The surface covered by the binder combined greasy side chains with charged ones, and beside them ran a stretch of strand whose backbone was open to hydrogen bonding. It belonged to the FeoA domain-containing protein of Bowdeniella nasicola, and the binder was a nanobody. FeoA domains are best known from bacterial ferrous iron transport. Every structure and ranking below was computed, not measured in a binding experiment, so whether any of these designs binds is unknown.

Target, FeoA domain-containing protein: MTLAQLIAAAPRRGLHRRLPAGSLRITDIDVVPAARLRVREMGLRVGQVIRIAQRGAFGGLVLAIGTSRVAIDRATAQHISVEEIQP

Starting nanobody: QVQLVESGGGLVQPGGSLRLSCAASGSTSGVQVYGWYRQAPGEQRESVASMFVFFGNKYADSVKGRFTISRDNAKNTVALQMNSLKPEDTAVYYCHAGAGGPGSFNDYWGQGTQVTVSS

Predicted structure:
């Protein structure tokens, strides 16, 4: 399930879908080759544990990656696959 | 800390043009997105245009082809060129910067500049 699909499947609260609260593990990153190094330098790599911290503009997201926060656009969120980590 | 100051608002006739400018100061090295938002009376604030430092520019459907977001790195300014203005574009326009770092992602806002499109 991609980050974009996870957000689209979330229950609504008013006009916006509720953000998933739990930790996620990245299972796949399918970005164009030119973007792979940049995405990896932001801390987005297979096996990385992340959380969705807030919504960004135009379907973008702010992710928590360890102690860092990064903003990604919608297109990047459509190409990062994750699985939920159960407590 | 990022500080943002907007300028360039005003009164213009339909079909006219305006260029908004946003001067950014302070610690801007952590900024990952610049944006323009607008709020009309009785409406919620909406995204107009965003510039993701790593992922390019995005626009609301209602302004595509008419508005252009740009950045002047030498002056540390972000601009919104607004062409073919319509009465529906009347709003207070706010500059936005989103900056990430250890433990946080902070949203910084200017005080806004009024744009009025009226015949």
């Amino acid at each position: 399930m991609t980050l974009a699909q996870l957000i689209a499947a979330a229950p609504r609260r008013g006009l916006h879908r509720r953000l998933p609260a739990g930790s996620l593990r990245i299972t796949d990153i399918d970005v164009v080759p030119a973007a792979r190094l940049r995405v990896r330098e932001m801390g987005l790599r297979v096996g990385q544990v992340i959380r969705i911290a807030q919504r960004g503009a135009f379907g973008g997201l702010v992710l928590a990656i360890g102690t860092s926060r990064v903003a990604i656009d919608r297109a990047t969120a459509q190409h990062i696959s994750v699985e939920e980590i159960q407590p | 800390q990022v500080q943002l100051v907007e300028s360039g608002g005003g009164l213009v006739q339909p079909g006219g043009s305006l260029r908004l400018s946003c001067a950014a100061s302070g610690s801007t090295s952590g900024v990952q997105v610049y944006g323009w938002y607008r709020q009309a009376p009785g409406e919620q604030r909406e995204s107009v245009a965003s510039m993701f430092v790593f992922f390019g520019n995005k626009y609301a459907d209602s302004v595509k082809g008419r508005f252009t977001i740009s950045r002047d790195n030498a002056k540390n300014t972000v601009a919104l060129q607004m062409n073919s203005l319509k009465p529906e574009d009347t709003a207070v326009y706010y500059c936005h910067a989103g900056a990430g770092g250890p433990g946080s992602f902070n949203d910084y806002w200017g005080q806004g500049t009024q744009v009025t499109v009226s015949s």

Residues are numbered sequentially along each chain as shown, not by an antibody scheme.

In the starting model, CDR2 did most of the work. Binder F52 lay against target I72 and D73, while binder F55 spread over M42, I72, D73 and T76. Binder F54 touched target R38 and M42 and bonded to R38 through its own backbone. Binder K58 paired its charge with target D73 and also touched target F58, which was flanked by binder S47 and S50 as well. From CDR1, the side chain of binder Q32 hydrogen-bonded to the backbone of target R69 and A71. From CDR3, binder F105 covered V62, R69 and A71, and binder G103 joined target T67 backbone to backbone. This nanobody was the first reference.

Design 1: S50W/F55V

Both mutations fell in CDR2, and the design ranked far worse than the reference, which was kept. S50 had rested on target F58, and F55 had covered target M42, I72, D73 and T76. The new model gave no dependable placement, so no new contacts could be read. Valine is smaller than phenylalanine and has no ring, which probably cost cover over that patch, but the pair cannot be separated.

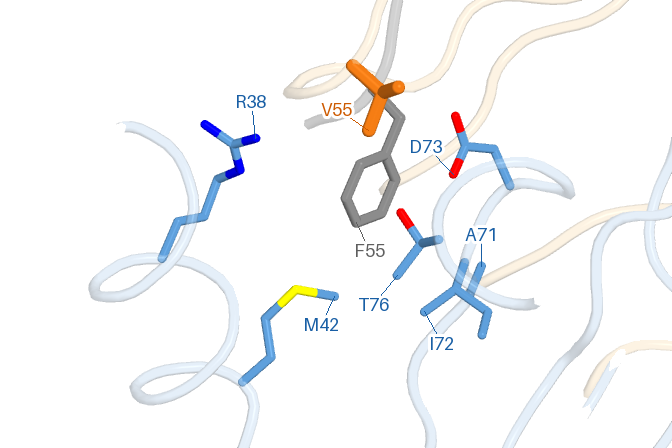
Close-up of F55V, with the old side chain gray, the new one orange and target residues R38, M42, A71, I72, D73 and T76 blue. Throughout, dashed lines are the polar contacts of just the one model drawn; the discussion ignores those that don't recur across predictions.

Design 2: Y59L

This single CDR2 mutation was expected to reduce affinity by a large margin, and the reference stood. Y59 had made only marginal contact with target F58, and the position of L59 could not be modelled reliably. So slight a contact does not explain so large a drop. The tyrosine may matter more to the nanobody's own loop than to the target, though the contacts do not show this.

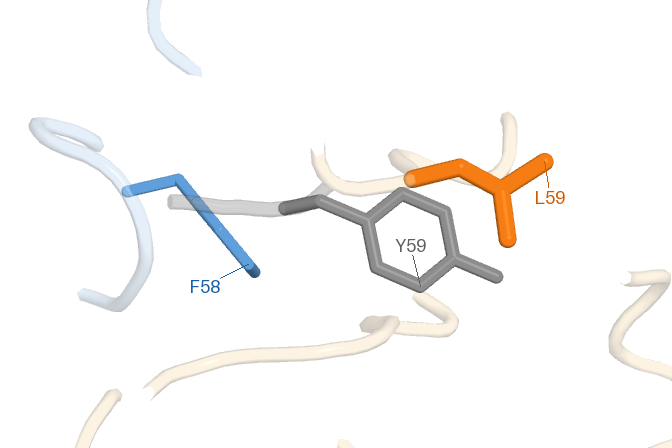
Close-up of Y59L beside target F58.

Design 3: Q32I/F54L

With one mutation in CDR1 and one in CDR2, this design was far inferior to the reference by the score and was not carried forward. Q32 had hydrogen-bonded to the backbone of target R69 and A71; F54 had touched target R38 and M42. Neither replacement could be placed with confidence. Isoleucine cannot form the hydrogen bonds of a glutamine side chain, a likely part of the loss, but F54L was changed alongside it.

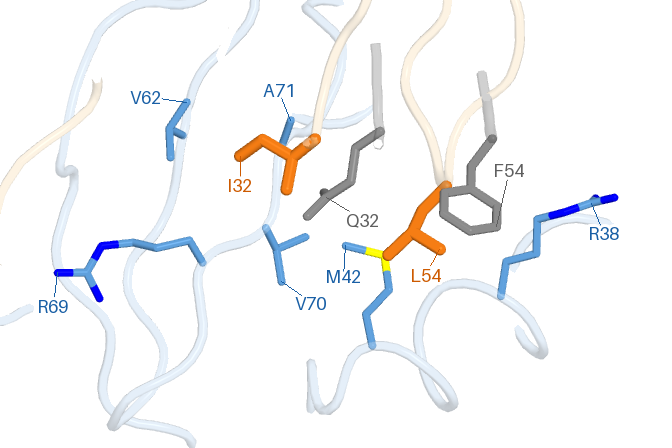
Close-up of Q32I and F54L with target residues R38, M42, V62, R69, V70 and A71.

Design 4: F52R

Changing this CDR2 phenylalanine alone put the design far below the reference, which remained in place. F52 had lain against target I72 and D73. Arginine might have been drawn to the acidic D73, yet no trustworthy pose emerged. The likeliest reason is that a charged side chain was a poor substitute for an aromatic ring against the greasy I72.

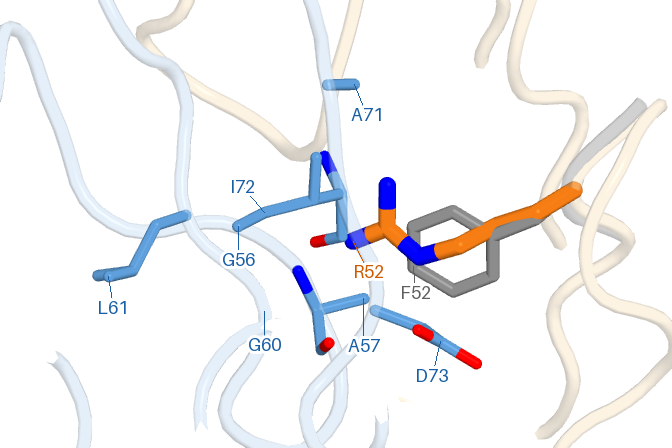
Close-up of F52R with target residues G56, A57, G60, L61, A71, I72 and D73.

Design 5: S50I/F105L

This pairing of a CDR2 and a CDR3 mutation ranked far lower, and the reference did not change. S50 had sat on target F58, and F105 had covered V62, R69 and A71 of the target. The model left both new side chains without a reliable position. Leucine keeps the greasy character of phenylalanine but loses its flat ring, which may have mattered here; S50I could equally have contributed.

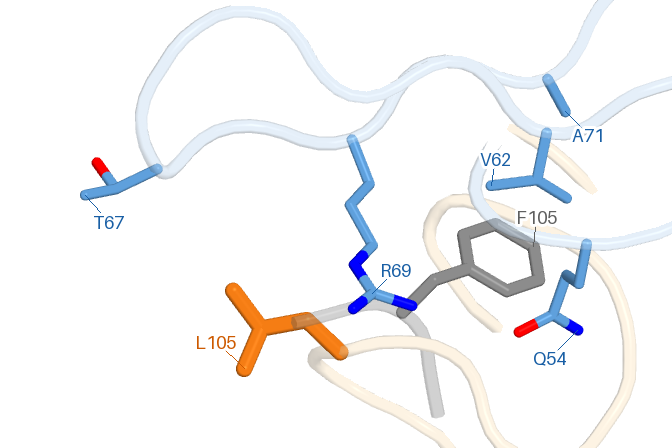
Close-up of F105L with target residues Q54, V62, T67, R69 and A71.

Design 6: S50T/F55P

Again two CDR2 positions changed together, and again affinity was expected to fall steeply, so the reference was retained. The contacts at stake were those of S50 with target F58 and of F55 with target M42, I72, D73 and T76. No firm pose replaced them. Proline is smaller than phenylalanine and not aromatic, so it probably covered less of the patch. The share due to S50T is unknown.

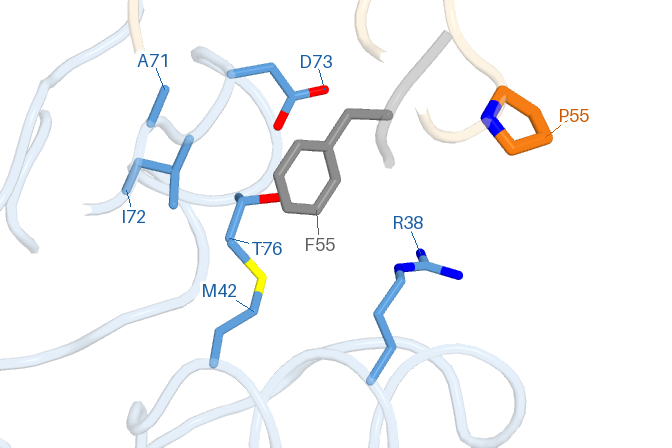
Close-up of F55P with target residues R38, M42, A71, I72, D73 and T76.

Design 7: F54Q/K58N

By the score, this CDR2 double mutant was much inferior to the reference and was set aside. F54 had contacted target R38 and M42, and K58 had formed a salt bridge with target D73 while touching target F58. The predicted complex was too uncertain to show what followed. Asparagine is shorter than lysine and uncharged, so it probably gave up both reach and the salt bridge, but F54Q may also have done harm.

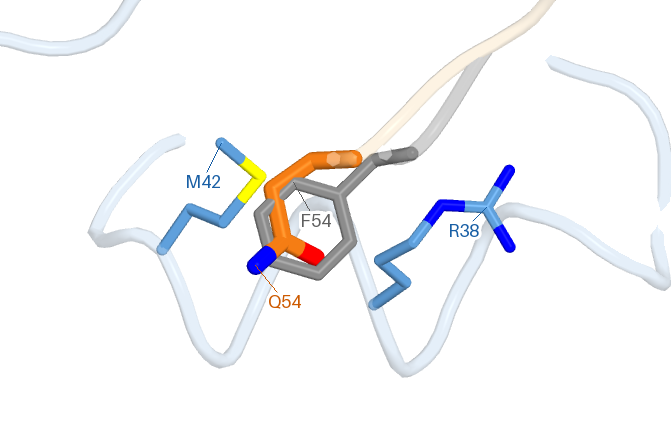
Close-up of F54Q with target residues R38 and M42.

Design 8: F55L/G101T

One mutation in CDR2 and one in CDR3 gave a design that ranked far worse, leaving the reference as it was. F55 had spanned target M42, I72, D73 and T76, whereas G101 had only grazed T67, S68 and R69 of the target. Neither new residue had a dependable position. Leucine is greasy but lacks the ring, a plausible cost at position 55; the effect of G101T cannot be told apart.

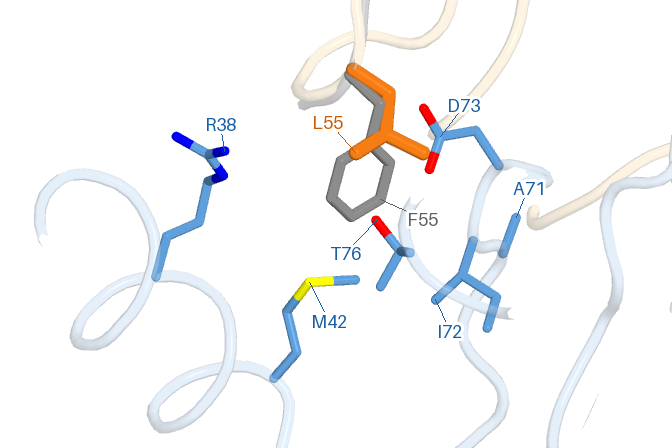
Close-up of F55L with target residues R38, M42, A71, I72, D73 and T76.

Design 9: F52D/S104A

The combination was expected to reduce affinity greatly, and the reference was kept. F52 had packed against target I72 and D73; S104 had made slight contact with target R69. No usable pose was obtained. Aspartate would have brought a negative charge towards the negative D73, so repulsion is a reasonable inference, although S104A was not tested separately.

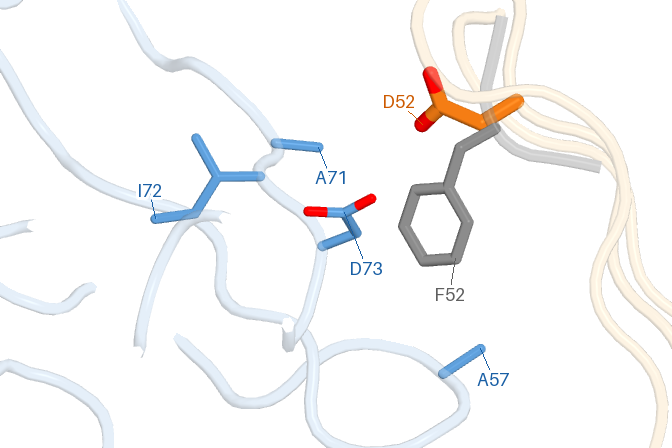
Close-up of F52D with target residues A57, A71, I72 and D73.

Design 10: S104Q/F105M

These neighbouring CDR3 mutations produced a design far below the reference, which was not replaced. F105 had covered target V62, R69 and A71, while S104 had only brushed R69. The complex could not be modelled with confidence. Methionine is greasy but not aromatic, so losing the ring may explain part of the fall, with S104Q as a possible second cause.

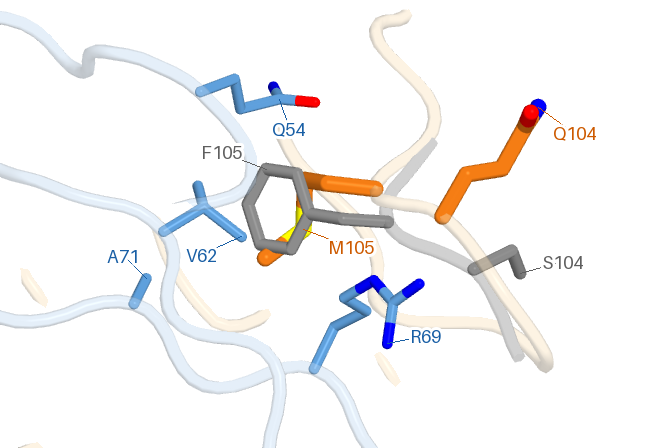
Close-up of S104Q and F105M with target residues Q54, V62, R69 and A71.

Design 11: S50N/Y59L

This design ranked far lower than the reference and was not adopted. Both original residues had met target F58, S50 directly and Y59 only at the margin, and the model offered no reliable replacement contacts. Since Y59L alone had already caused a large drop, it could account for this one as well. What S50N added remains open.

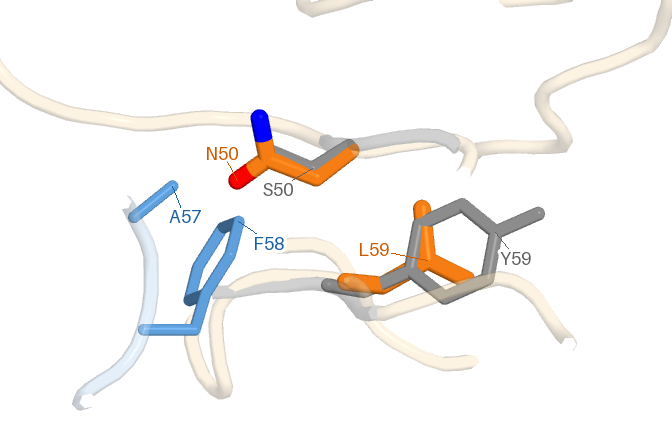
Close-up of S50N and Y59L with target residues A57 and F58.

Design 12: V53I/G100A

With V53I in CDR2 and G100A in CDR3, the design ranked better and became the new reference, carrying both mutations forward. Residue 53 had no steady contact with the target before or after. G100 had only skimmed target R69, but A100 rested on it, and the backbone of binder G103 gained a hydrogen bond to R69. The added methyl group of alanine probably supplied the new contact, though the gain belongs to the pair.

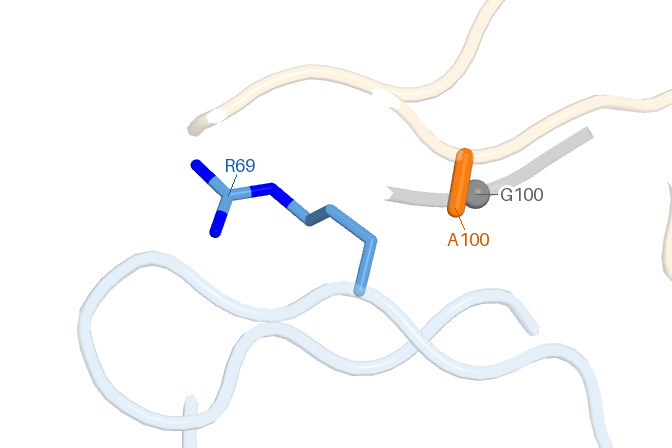
Close-up of G100A beside target R69.

Design 13: F105L

Tested alone on the new reference, this CDR3 mutation was far inferior by the score, and the reference stood. F105 now covered target Q54 as well as V62, R69 and A71, and L105 had no dependable pose. Here the loss could be assigned to the one substitution. It suggests that greasiness alone was not enough and that the aromatic ring mattered.

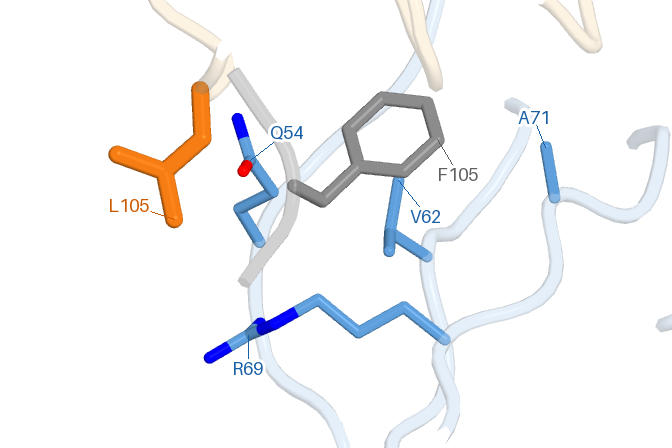
Close-up of F105L with target residues Q54, V62, R69 and A71.

Design 14: V33I/F54P

The two mutations, in CDR1 and CDR2, were together expected to enhance affinity, and both passed into the new reference. V33 had made no steady contact, whereas I33 reached target A71. F54 had touched target R38 and bonded to it through its backbone; P54 lost that bond but touched both R38 and M42. Binder F52 also gained contact with target G60. Isoleucine's extra bulk probably helped it reach A71, but the separate effects are unknown.

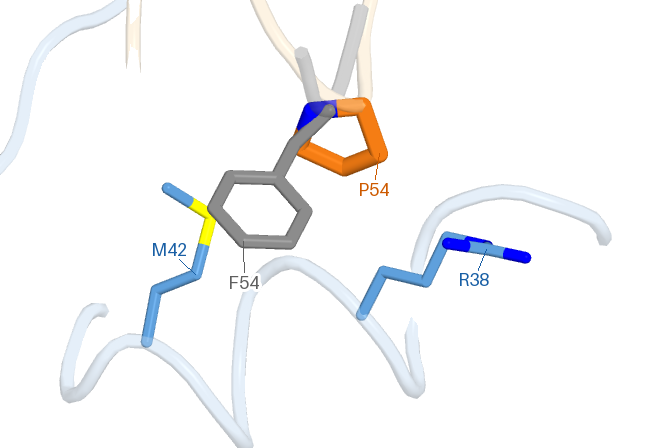
Close-up of F54P with target residues R38 and M42.

Design 15: A100S

This CDR3 mutation left the ranking about level with the reference, which was retained. Serine at 100 rested on target R69 just as alanine had. The two side chains are similarly small, which probably explains why the exchange mattered so little.

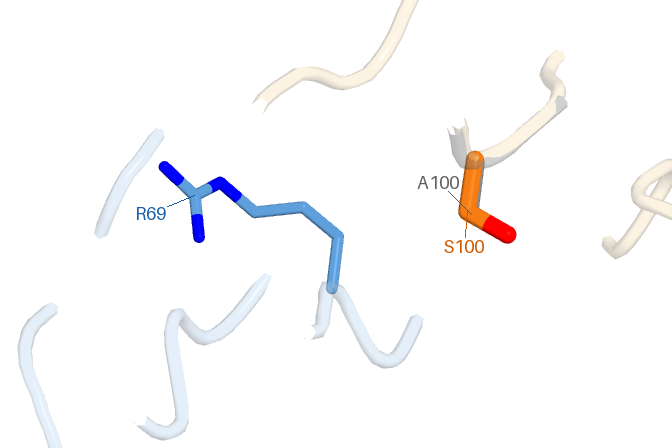
Close-up of A100S beside target R69.

Design 16: F52W/F105P

Replacing a phenylalanine in CDR2 and another in CDR3 sent the design far down the ranking, and the reference was unchanged. F52 had lain on target G60, I72 and D73, and F105 on Q54, V62, R69 and A71. Neither new residue was placed reliably. Proline removed the ring at 105, a likely cost; whether the larger tryptophan was tolerated at 52 cannot be judged.

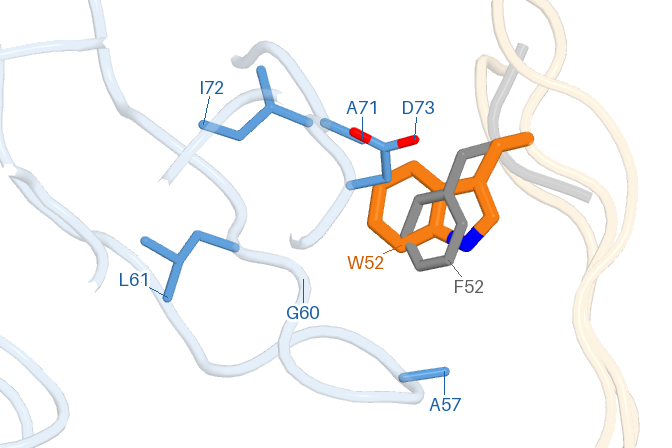
Close-up of F52W with target residues A57, G60, L61, A71, I72 and D73.

Design 17: S104P

This single CDR3 mutation ranked plainly worse, so the reference was kept. Residue 104 itself had little to lose, touching the target only lightly before and after. Its neighbour G103, however, lost its backbone hydrogen bonds to target T67 and R69. Proline's rigid ring probably disturbed the local backbone.

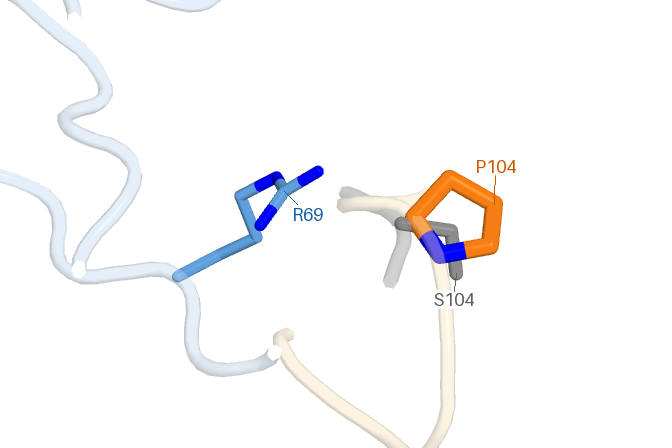
Close-up of S104P beside target R69.

Design 18: K58Y

Changing this CDR2 lysine to tyrosine made the design superior by the score, and it became the reference. K58 had touched target F58 and D73, its earlier salt bridge no longer present. Y58 kept both contacts, added R74, and hydrogen-bonded to D73 and to the backbone of A75. An aromatic side chain with a hydroxyl probably suited this mix of greasy and polar neighbours.

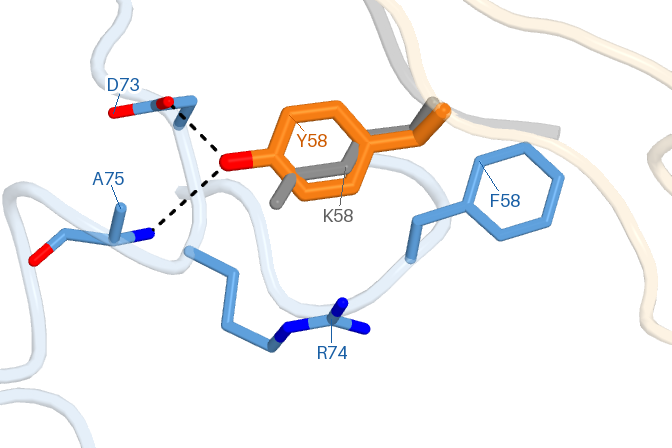
Close-up of K58Y with target residues F58, D73, R74 and A75.

Design 19: G56K/Y58R

This CDR2 pair ranked worse than the reference and was not carried forward. K56 met target D73 as marginally as G56 had. R58 still touched target F58 and R74 but lost both hydrogen bonds and placed its positive charge near that of R74. Minor contacts gained elsewhere, including binder F52 on target G56 and A71, did not compensate. Repulsion from R74 probably contributed, though G56K was not isolated.

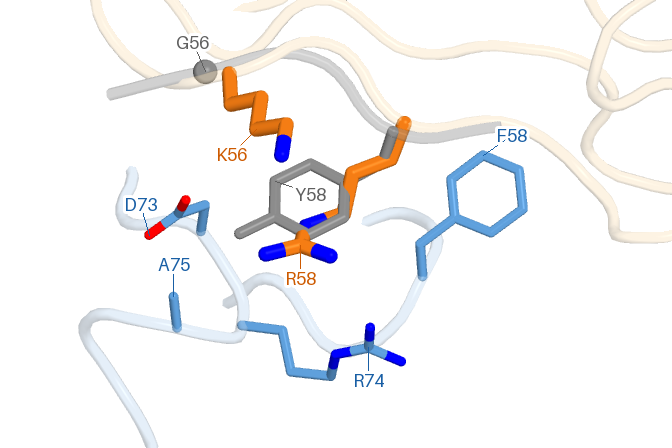
Close-up of G56K and Y58R with target residues F58, D73, R74 and A75.

The best design

The best design was therefore the reference set by K58Y, which also carried V33I, V53I, F54P and G100A. It ranked far better than the starting nanobody, and its interface was modelled with confidence.

Final nanobody: QVQLVESGGGLVQPGGSLRLSCAASGSTSGVQIYGWYRQAPGEQRESVASMFIPFGNYYADSVKGRFTISRDNAKNTVALQMNSLKPEDTAVYYCHAGAAGPGSFNDYWGQGTQVTVSS

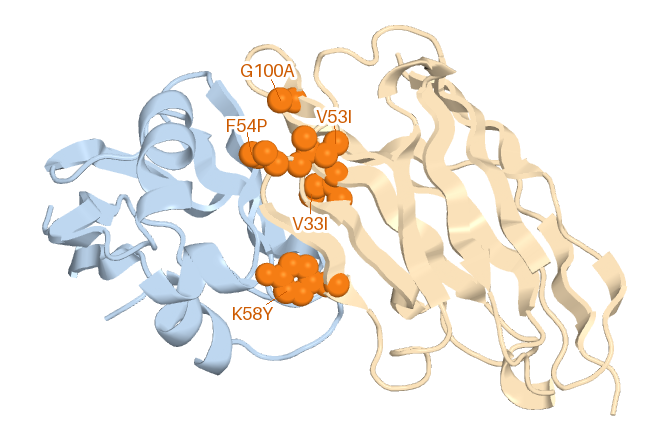
The whole final complex, with the target pale blue, the binder pale orange and the side chains that differ from the start shown as orange spheres.

What this target wants from a binder

The predictions favored aromatic side chains at binder positions 52, 55 and 105. Phenylalanine at 105 covered target Q54, V62, R69 and A71, and its replacement by leucine alone was enough for a large loss. At 52, arginine alone was equally costly against target I72 and D73. The case for phenylalanine at 55, over M42, I72, D73 and T76, is weaker, because every change there came with another.

Position 58 favored tyrosine, which could lie against target F58 and hydrogen-bond around D73 and A75; a positive charge near R74 is best avoided. Keeping Q32 is prudent for its hydrogen bonds to the strand backbone, although it was changed only once, and in company. Keeping S50, small beside target F58, is prudent too, since all four larger replacements appeared in failing pairs.

At position 100, a small alanine or serine served equally well against target R69. Proline was accepted at 54 alongside V33I, but at 104 it cost the backbone bonds of G103. Y59 should also be left alone: its loss was costly by itself, for reasons the contacts do not reveal.